Designing a minibinder for segregation and condensation protein A

A tyrosine on a loop marks one end of the binding site on bacterial segregation and condensation protein A. Beyond it lies a helical surface where alanines and leucines mix with glutamines and lysines. Every structure here is a computed model of target and binder together, and every outcome is a prediction, not a measurement.

The target sequence is: MNQQLSYSLEVFEGPLDLLLYLIQQNKVSIYDIPIAEISKQYMEYLEKMKELNLEITSEFVAMAAQLLYIKSRMLLPVNPMVEEEEDPRTELVEKLLEYAKYKAKCLLKGTGAYWEIHDL

The starting binder, 75 residues long, is: MSAIERLREIFELAAEGRISAAEVSDEEIDEILDGMPVEDALIELVHFLERAGPLTPSQRELGMRFLEKIMERLQ

Modelled complex:
């Protein structure tokens, strides 16, 4: 058995949950995600799910495709004089931040926070 | 010490029960959040909340104060 692979598999709510975990483990800024490394780790997690005979939902497959797309966009020659719009990671970052807001609120609800639970 | 290093230190100590919410002023929270990308602070907050597990009242208070100020800056 490869010691690099976990002997237990952490359960994630979905692909954004997994990506947020990977970003945190790598200690990177959400504004400079190392897409090649994060994609590699994402695919390694999916392979562990297959080895454990766990279902890989379409959302996980769709995110794998998005990560490969972003990676390919970042490997192609680009005009460095074109501003801002050229960062292919922008949509992913927006999704991750919306998920992080959701996750923070959910984790705080686990304490029975009366005012946080209402209408948030 | 950079804002992110201060944030990580506070969250590490809080997760270990070595610092309480009362020992962290709102001014300190504002200084930290003004000194770093607030989106990165949100990610650090999520990590702290996950790592702490069942939250003590102090950890919950600290998390809520950080989240409130983070959400204000994200709007």
């Amino acid at each position: 058995m490869n010691q690099q692979l976990s002997y237990s598999l952490e359960v994630f709510e979905g692909p954004l949950d997994l990506l947020l975990y990977l970003i945190q483990q790598n200690k990177v800024s959400i504004y400079d995600i190392p897409i090649a490394e994060i994609s590699k780790q994402y695919m390694e997690y999916l392979e562990k799910m297959k080895e454990l005979n766990l279902e890989i939902t379409s959302e996980f497959v769709a995110m794998a495709a998005q990560l490969l797309y972003i990676k390919s966009r970042m490997l192609l020659p680009v005009n460095p004089m074109v501003e801002e719009e050229e960062d292919p990671r922008t949509e992913l970052v927006e999704k991750l931040l919306e998920y992080a807001k959701y996750k923070a609120k959910c984790l705080l609800k686990g304490t029975g926070a009366y005012w946080e639970i209402h209408d948030l | 010490m950079s804002a992110i290093e201060r944030l990580r230190e506070i969250f590490e100590l809080a997760a270990e029960g070595r610092i309480s919410a009362a020992e962290v002023s709102d001014e300190e929270i504002d200084e930290i959040l003004d000194g770093m990308p607030v989106e990165d602070a949100l990610i650090e907050l999520v990590h702290f909340l996950e790592r702490a597990g069942p939250l003590t009242p102090s950890q919950r208070e600290l998390g809520m104060r950080f989240l409130e100020k983070i959400m204000e800056r994200l709007q």

Each variant is made from the baseline, the best design so far, and compared with it. Its edits carry forward only if it becomes the new baseline.

What does L67I do, given that Leu67 on binder helix 4 rests against the target's Ala104, Lys105 and Leu108? Predicted affinity falls sharply. The variant cannot be placed reliably on the target, so its contacts are unknown. Isoleucine branches close to the backbone, which may suit this helical position poorly.

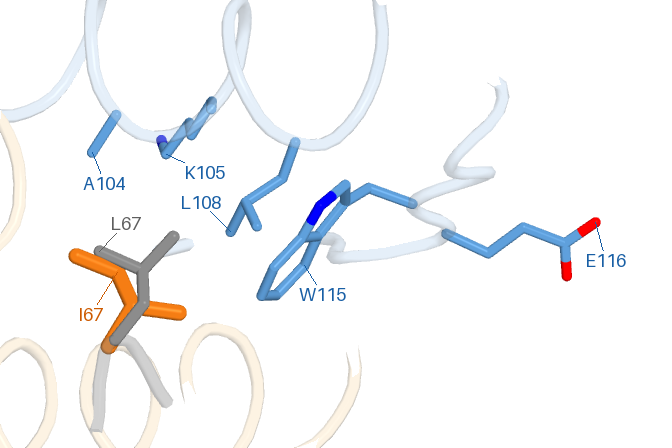
L67I is shown by target Ala104, Lys105 and Leu108, with the old side chain gray, the new one orange and target residues blue. These views use one predicted model apiece and draw its polar contacts as dashes; only those that persist from model to model count as bonds in the text.

How does L42Y+R60A fare, when Leu42 on helix 3 touches target Ala100 and Lys101, and Arg60 on helix 4 hydrogen-bonds to target Thr111? The pair is predicted to be very damaging. No dependable bound arrangement emerges. Crowding by tyrosine or loss of the arginine's bond could be responsible, but the effects cannot be separated.

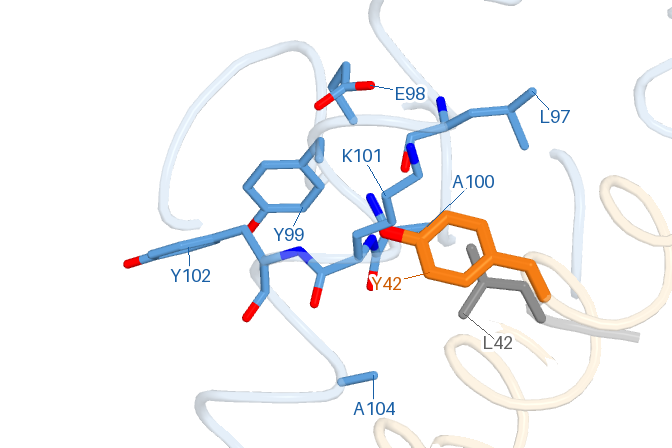
L42Y is laid onto the earlier design's pose, near target Leu97, Ala100 and Lys101.

What comes of D34S, on helix 2, where the aspartate has no lasting contact with the target? Predicted affinity increases, and this variant becomes the baseline. Serine makes no lasting contact either. Elsewhere, binder Leu55 meets target Leu108 and binder Leu74 leaves target Lys101, but these shifts do not clearly explain the gain.

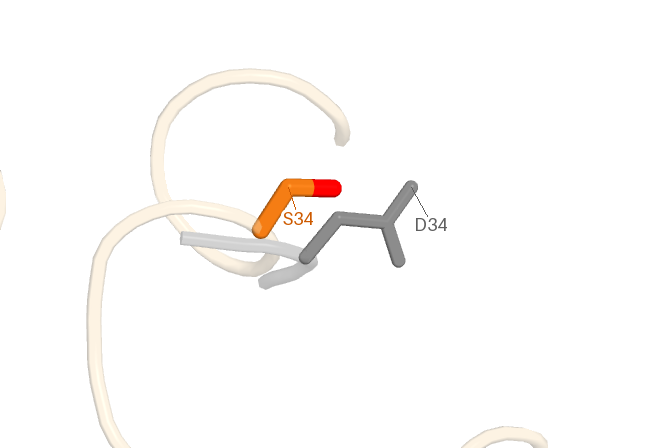
D34S is shown with no target residue close enough to draw.

What happens with G63A, where the helix 4 glycine only grazes target Leu108? The edit is predicted to diminish binding. Alanine settles against Leu108, while binder Leu55 loses that contact and binder Leu74 returns to target Lys101. The added methyl group may displace a more useful leucine contact.

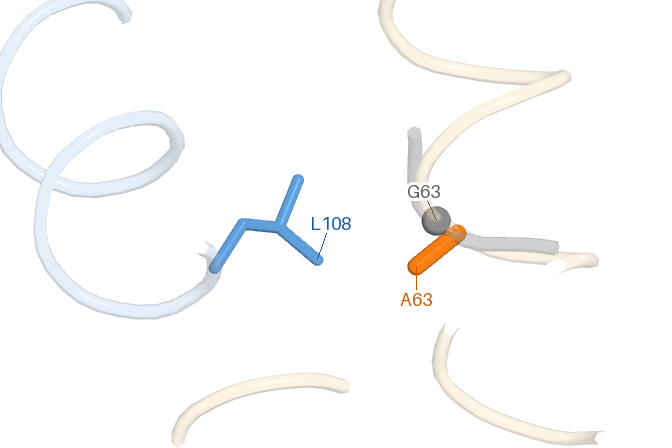
G63A appears beside target Leu108.

How does E39M turn out, given that Glu39 on helix 3 hydrogen-bonds to target Tyr31 and lies against both it and Leu97? Predicted affinity decreases steeply. Methionine touches the same residues but bonds to Tyr31 through backbone instead. Binder Asp40 gains contact with Tyr31, while binder Arg8 leaves target Lys27 and binder His47 loses a hydrogen bond to target Gln24. Nonpolar packing apparently cannot stand in for the carboxylate.

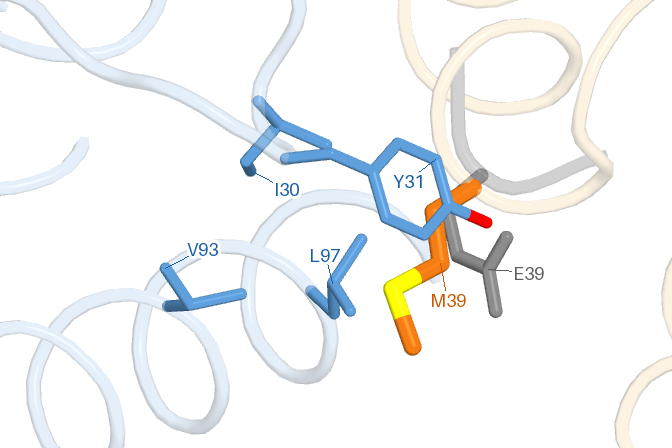
E39M is drawn with target Ile30, Tyr31 and Leu97.

What follows from R8E, which reverses the charge of a helix 1 residue lying against target Lys27? Predicted affinity falls. Glutamate finds no stable partner, and the contacts of binder Ile43 with target Gln24 and binder Leu49 with target Ala104 disappear. Although an acid might seem a natural match for lysine, arginine's long reach probably matters more here.

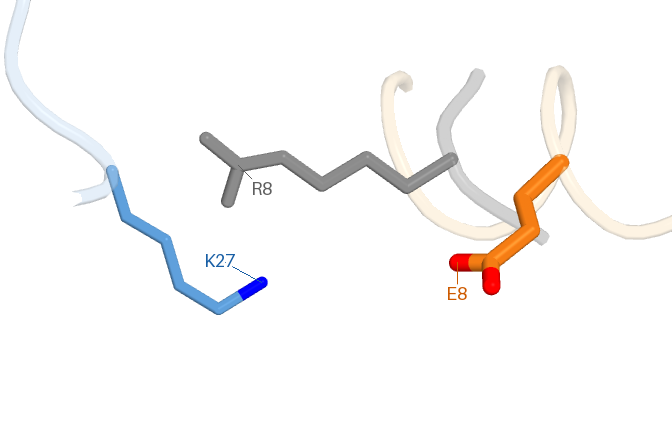
R8E is shown with target Lys27.

What about P54E+L67Y, which replaces a loop proline that has no regular target contact and the leucine lying on target Ala104, Lys105 and Leu108? Together the edits are predicted to boost binding, and both enter the baseline. Glu54 stays free of the target, while Tyr67 keeps the leucine's partners. Its flat ring may cover them better, where isoleucine apparently fits badly, though neither edit can be credited alone.

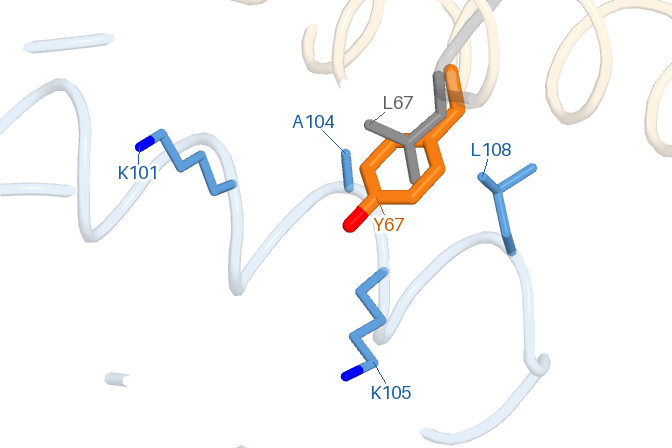
L67Y sits among target Lys101, Ala104, Lys105 and Leu108.

What does E39Y bring, with a ring replacing the glutamate that bonds to target Tyr31 and touches Leu97? It is predicted to be damaging. The new tyrosine contacts both and reaches target Lys101, but the hydrogen bond is gone. As with methionine, packing seems a poor exchange for the acid's polar interaction.

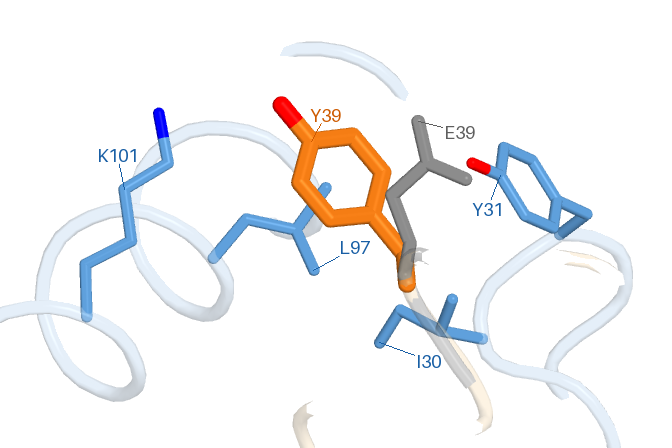
E39Y is pictured with target Tyr31, Leu97 and Lys101.

How does R8Y+D40M do, when Arg8 touches target Lys27, and Asp40 on helix 3 hydrogen-bonds to target Ser29 and the backbone of Ile30? Predicted affinity decreases. Tyr8 merely brushes target Gln24, and Met40 hardly reaches Lys27. Among other shifts, binder Glu39 loses its bond to target Tyr31, and binder Tyr67 gains one to the backbone of target Lys101. Lost polar anchoring to the target loop is a likely cause, though removing Arg8 may contribute.

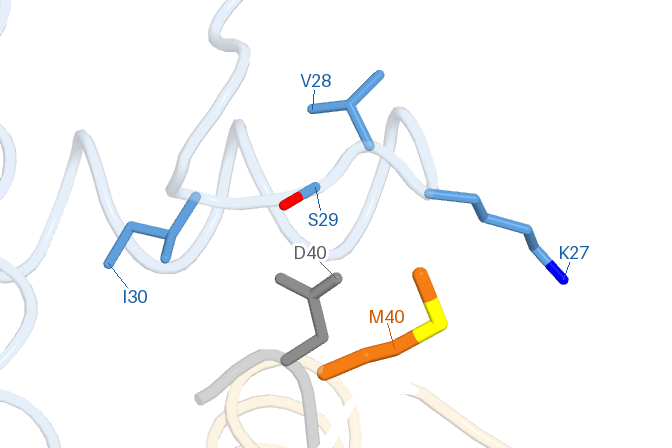
D40M is seen alongside target Lys27, Ser29 and Ile30.

What is the effect of V46H, where the helix 3 valine nestles among target Ala100, Lys103 and Ala104? It is predicted to diminish binding greatly. Histidine touches target Leu20 and Lys103 but leaves both alanines, and binder Glu50 no longer packs against Lys103. A larger, polar ring probably cannot sit as closely on this alanine surface.

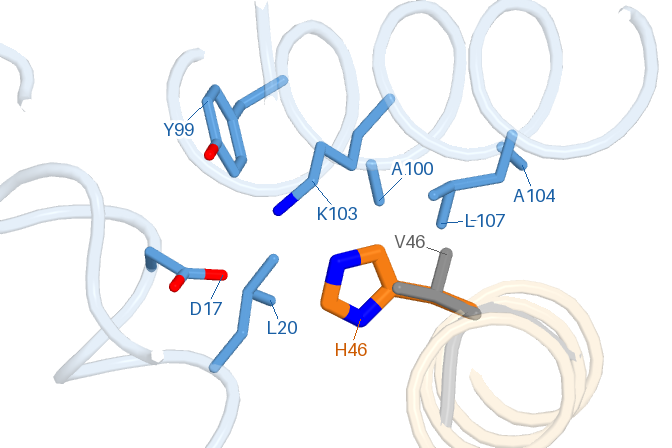
V46H is shown amid target Leu20, Ala100, Lys103 and Ala104.

Where does R8G+E39D lead, removing the side chain that meets target Lys27 and shortening the acid that meets target Tyr31 and Leu97? The combination is predicted to be damaging. Asp39 preserves the glutamate's contacts, hydrogen bond included, whereas Gly8 has no stable contact. That points to the missing arginine, or to glycine weakening helix 1, without clearing the shorter acid.

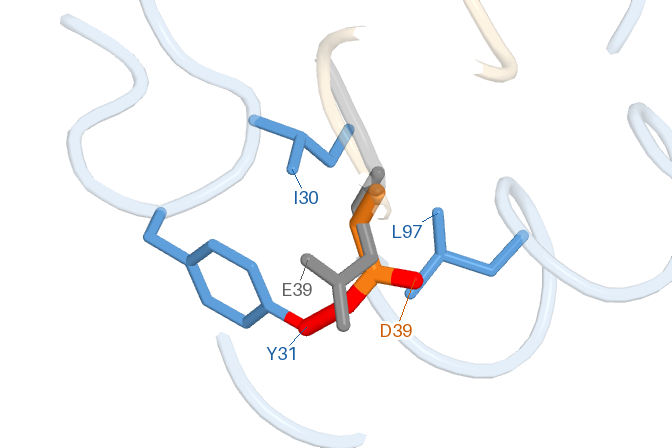
E39D appears with target Ile30, Tyr31 and Leu97.

What happens under E44N, given that Glu44 on helix 3 both hydrogen-bonds to target Gln24 and rests against it? Predicted affinity falls. Asparagine keeps a hydrogen bond but not the packing, and binder Ile43 also parts from Gln24. Glutamate's extra length may help hold that glutamine against the binder.

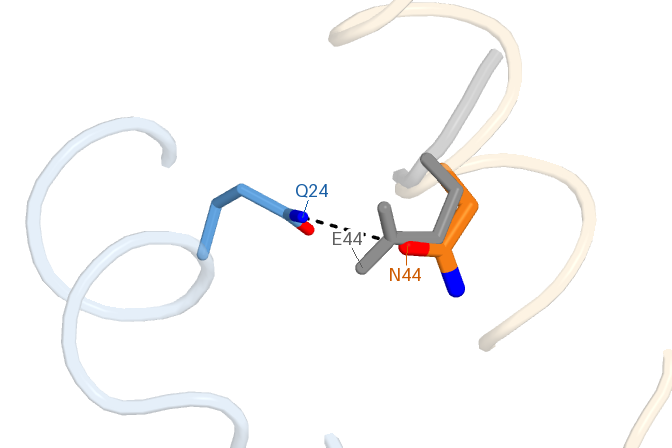
E44N is drawn next to target Gln24.

How does E39R+I43L compare, altering the glutamate bonded to target Tyr31 and the helix 3 isoleucine set against target Leu20, Gln24 and Ile30? There is a large decrease in predicted affinity. Arg39 touches Tyr31 and Leu97 without the hydrogen bond, Leu43 loses Gln24, and binder Arg8 has its positive charge near that of target Lys27. Either edit could be costly, and the lost bond echoes E39Y.

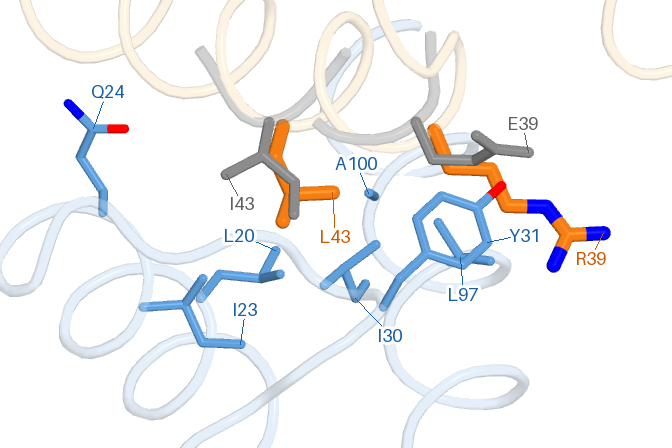
E39R+I43L is shown with target Leu20, Gln24, Ile30, Tyr31 and Leu97.

What does R60Q change, with the baseline's Arg60 now hydrogen-bonded to the backbone of target Leu108? It is predicted to be tolerated, with about the same affinity, and the baseline keeps arginine. Glutamine forms the same bond, suggesting that a neutral donor can serve as well as a charged one.

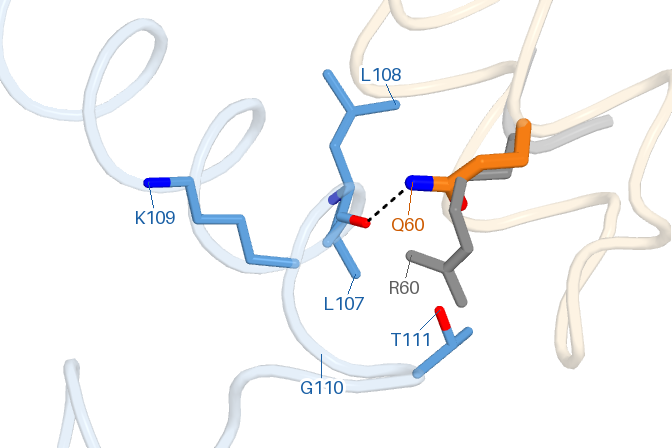
R60Q lies near target Leu108, Lys109 and Thr111.

What results from P37V, in the loop before helix 3, where the baseline's proline has no persistent target contact? Predicted affinity rises, and the edit joins the baseline. Valine leans against target Tyr31, as the proline does in the starting design. Its branched hydrocarbon probably gives the aromatic ring a steadier nonpolar partner.

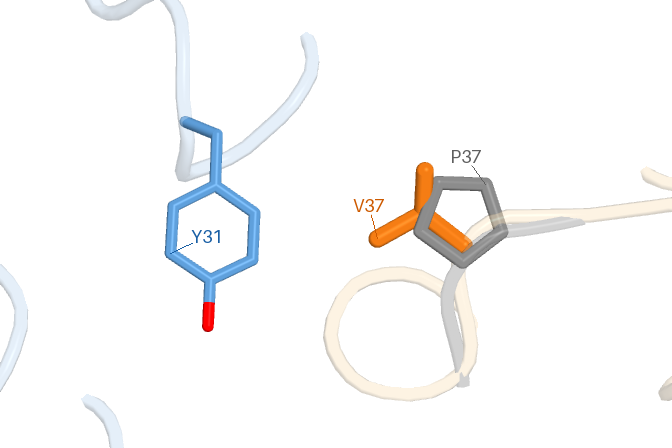
P37V is pictured beside target Tyr31.

How does L45I fare, when Leu45 on helix 3 only skims target Ala104? Predicted affinity is essentially unchanged, so leucine stays. Isoleucine makes equally slight contact, which suggests a peripheral position. Binder Tyr67 gains a bond to the backbone of target Lys101, but that bond also appears in several variants with lower predicted affinity and brings no evident benefit.

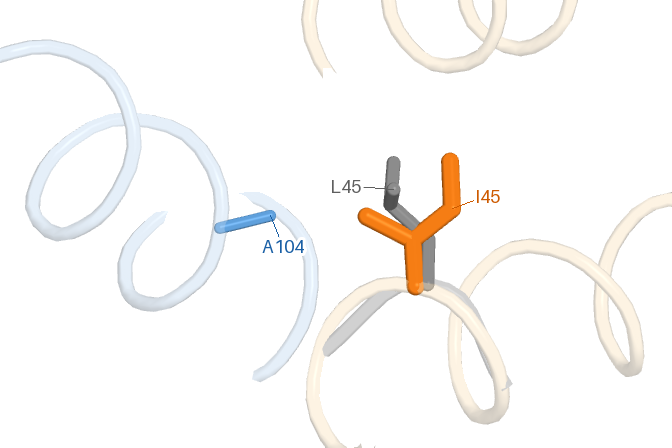
L45I is seen with target Ala104.

The best design overall carries D34S+P37V+P54E+L67Y. Its predicted affinity is far higher than that of the start, and its interface is modeled with confidence. Its sequence is: MSAIERLREIFELAAEGRISAAEVSDEEIDEILSGMVVEDALIELVHFLERAGELTPSQRELGMRFYEKIMERLQ

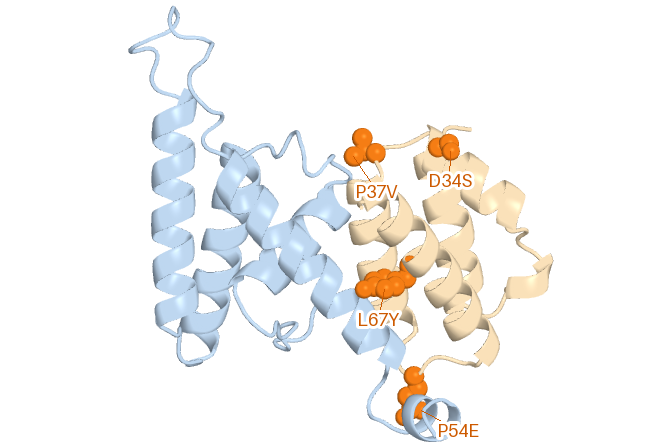
The whole final complex shows the target in pale blue and the binder in pale orange, with side chains that differ from the start as orange spheres.

What, then, does this target want from a binder? The predictions favor an interface built around binder helix 3, with polar anchors at the target loop: Glu39 bonds to Tyr31, and Asp40 to Ser29 and the Ile30 backbone. Nearby, they favor nonpolar Val37 against target Tyr31, long Arg8 against target Lys27, and Glu44 and His47 as hydrogen-bonding partners for target Gln24.

Along the target's helices, the favored design uses aliphatic side chains at binder positions 42, 43, 46 and 49, with a salt bridge from Glu50 to target Lys103. Binder Leu55, Met64 and Tyr67 surround target Leu108, and either arginine or glutamine at position 60 bonds to its backbone. The predictions argue against trading the anchoring acids for bulk, shortening Glu44 or replacing Arg8, and against histidine at 46, alanine at 63 and isoleucine at 67.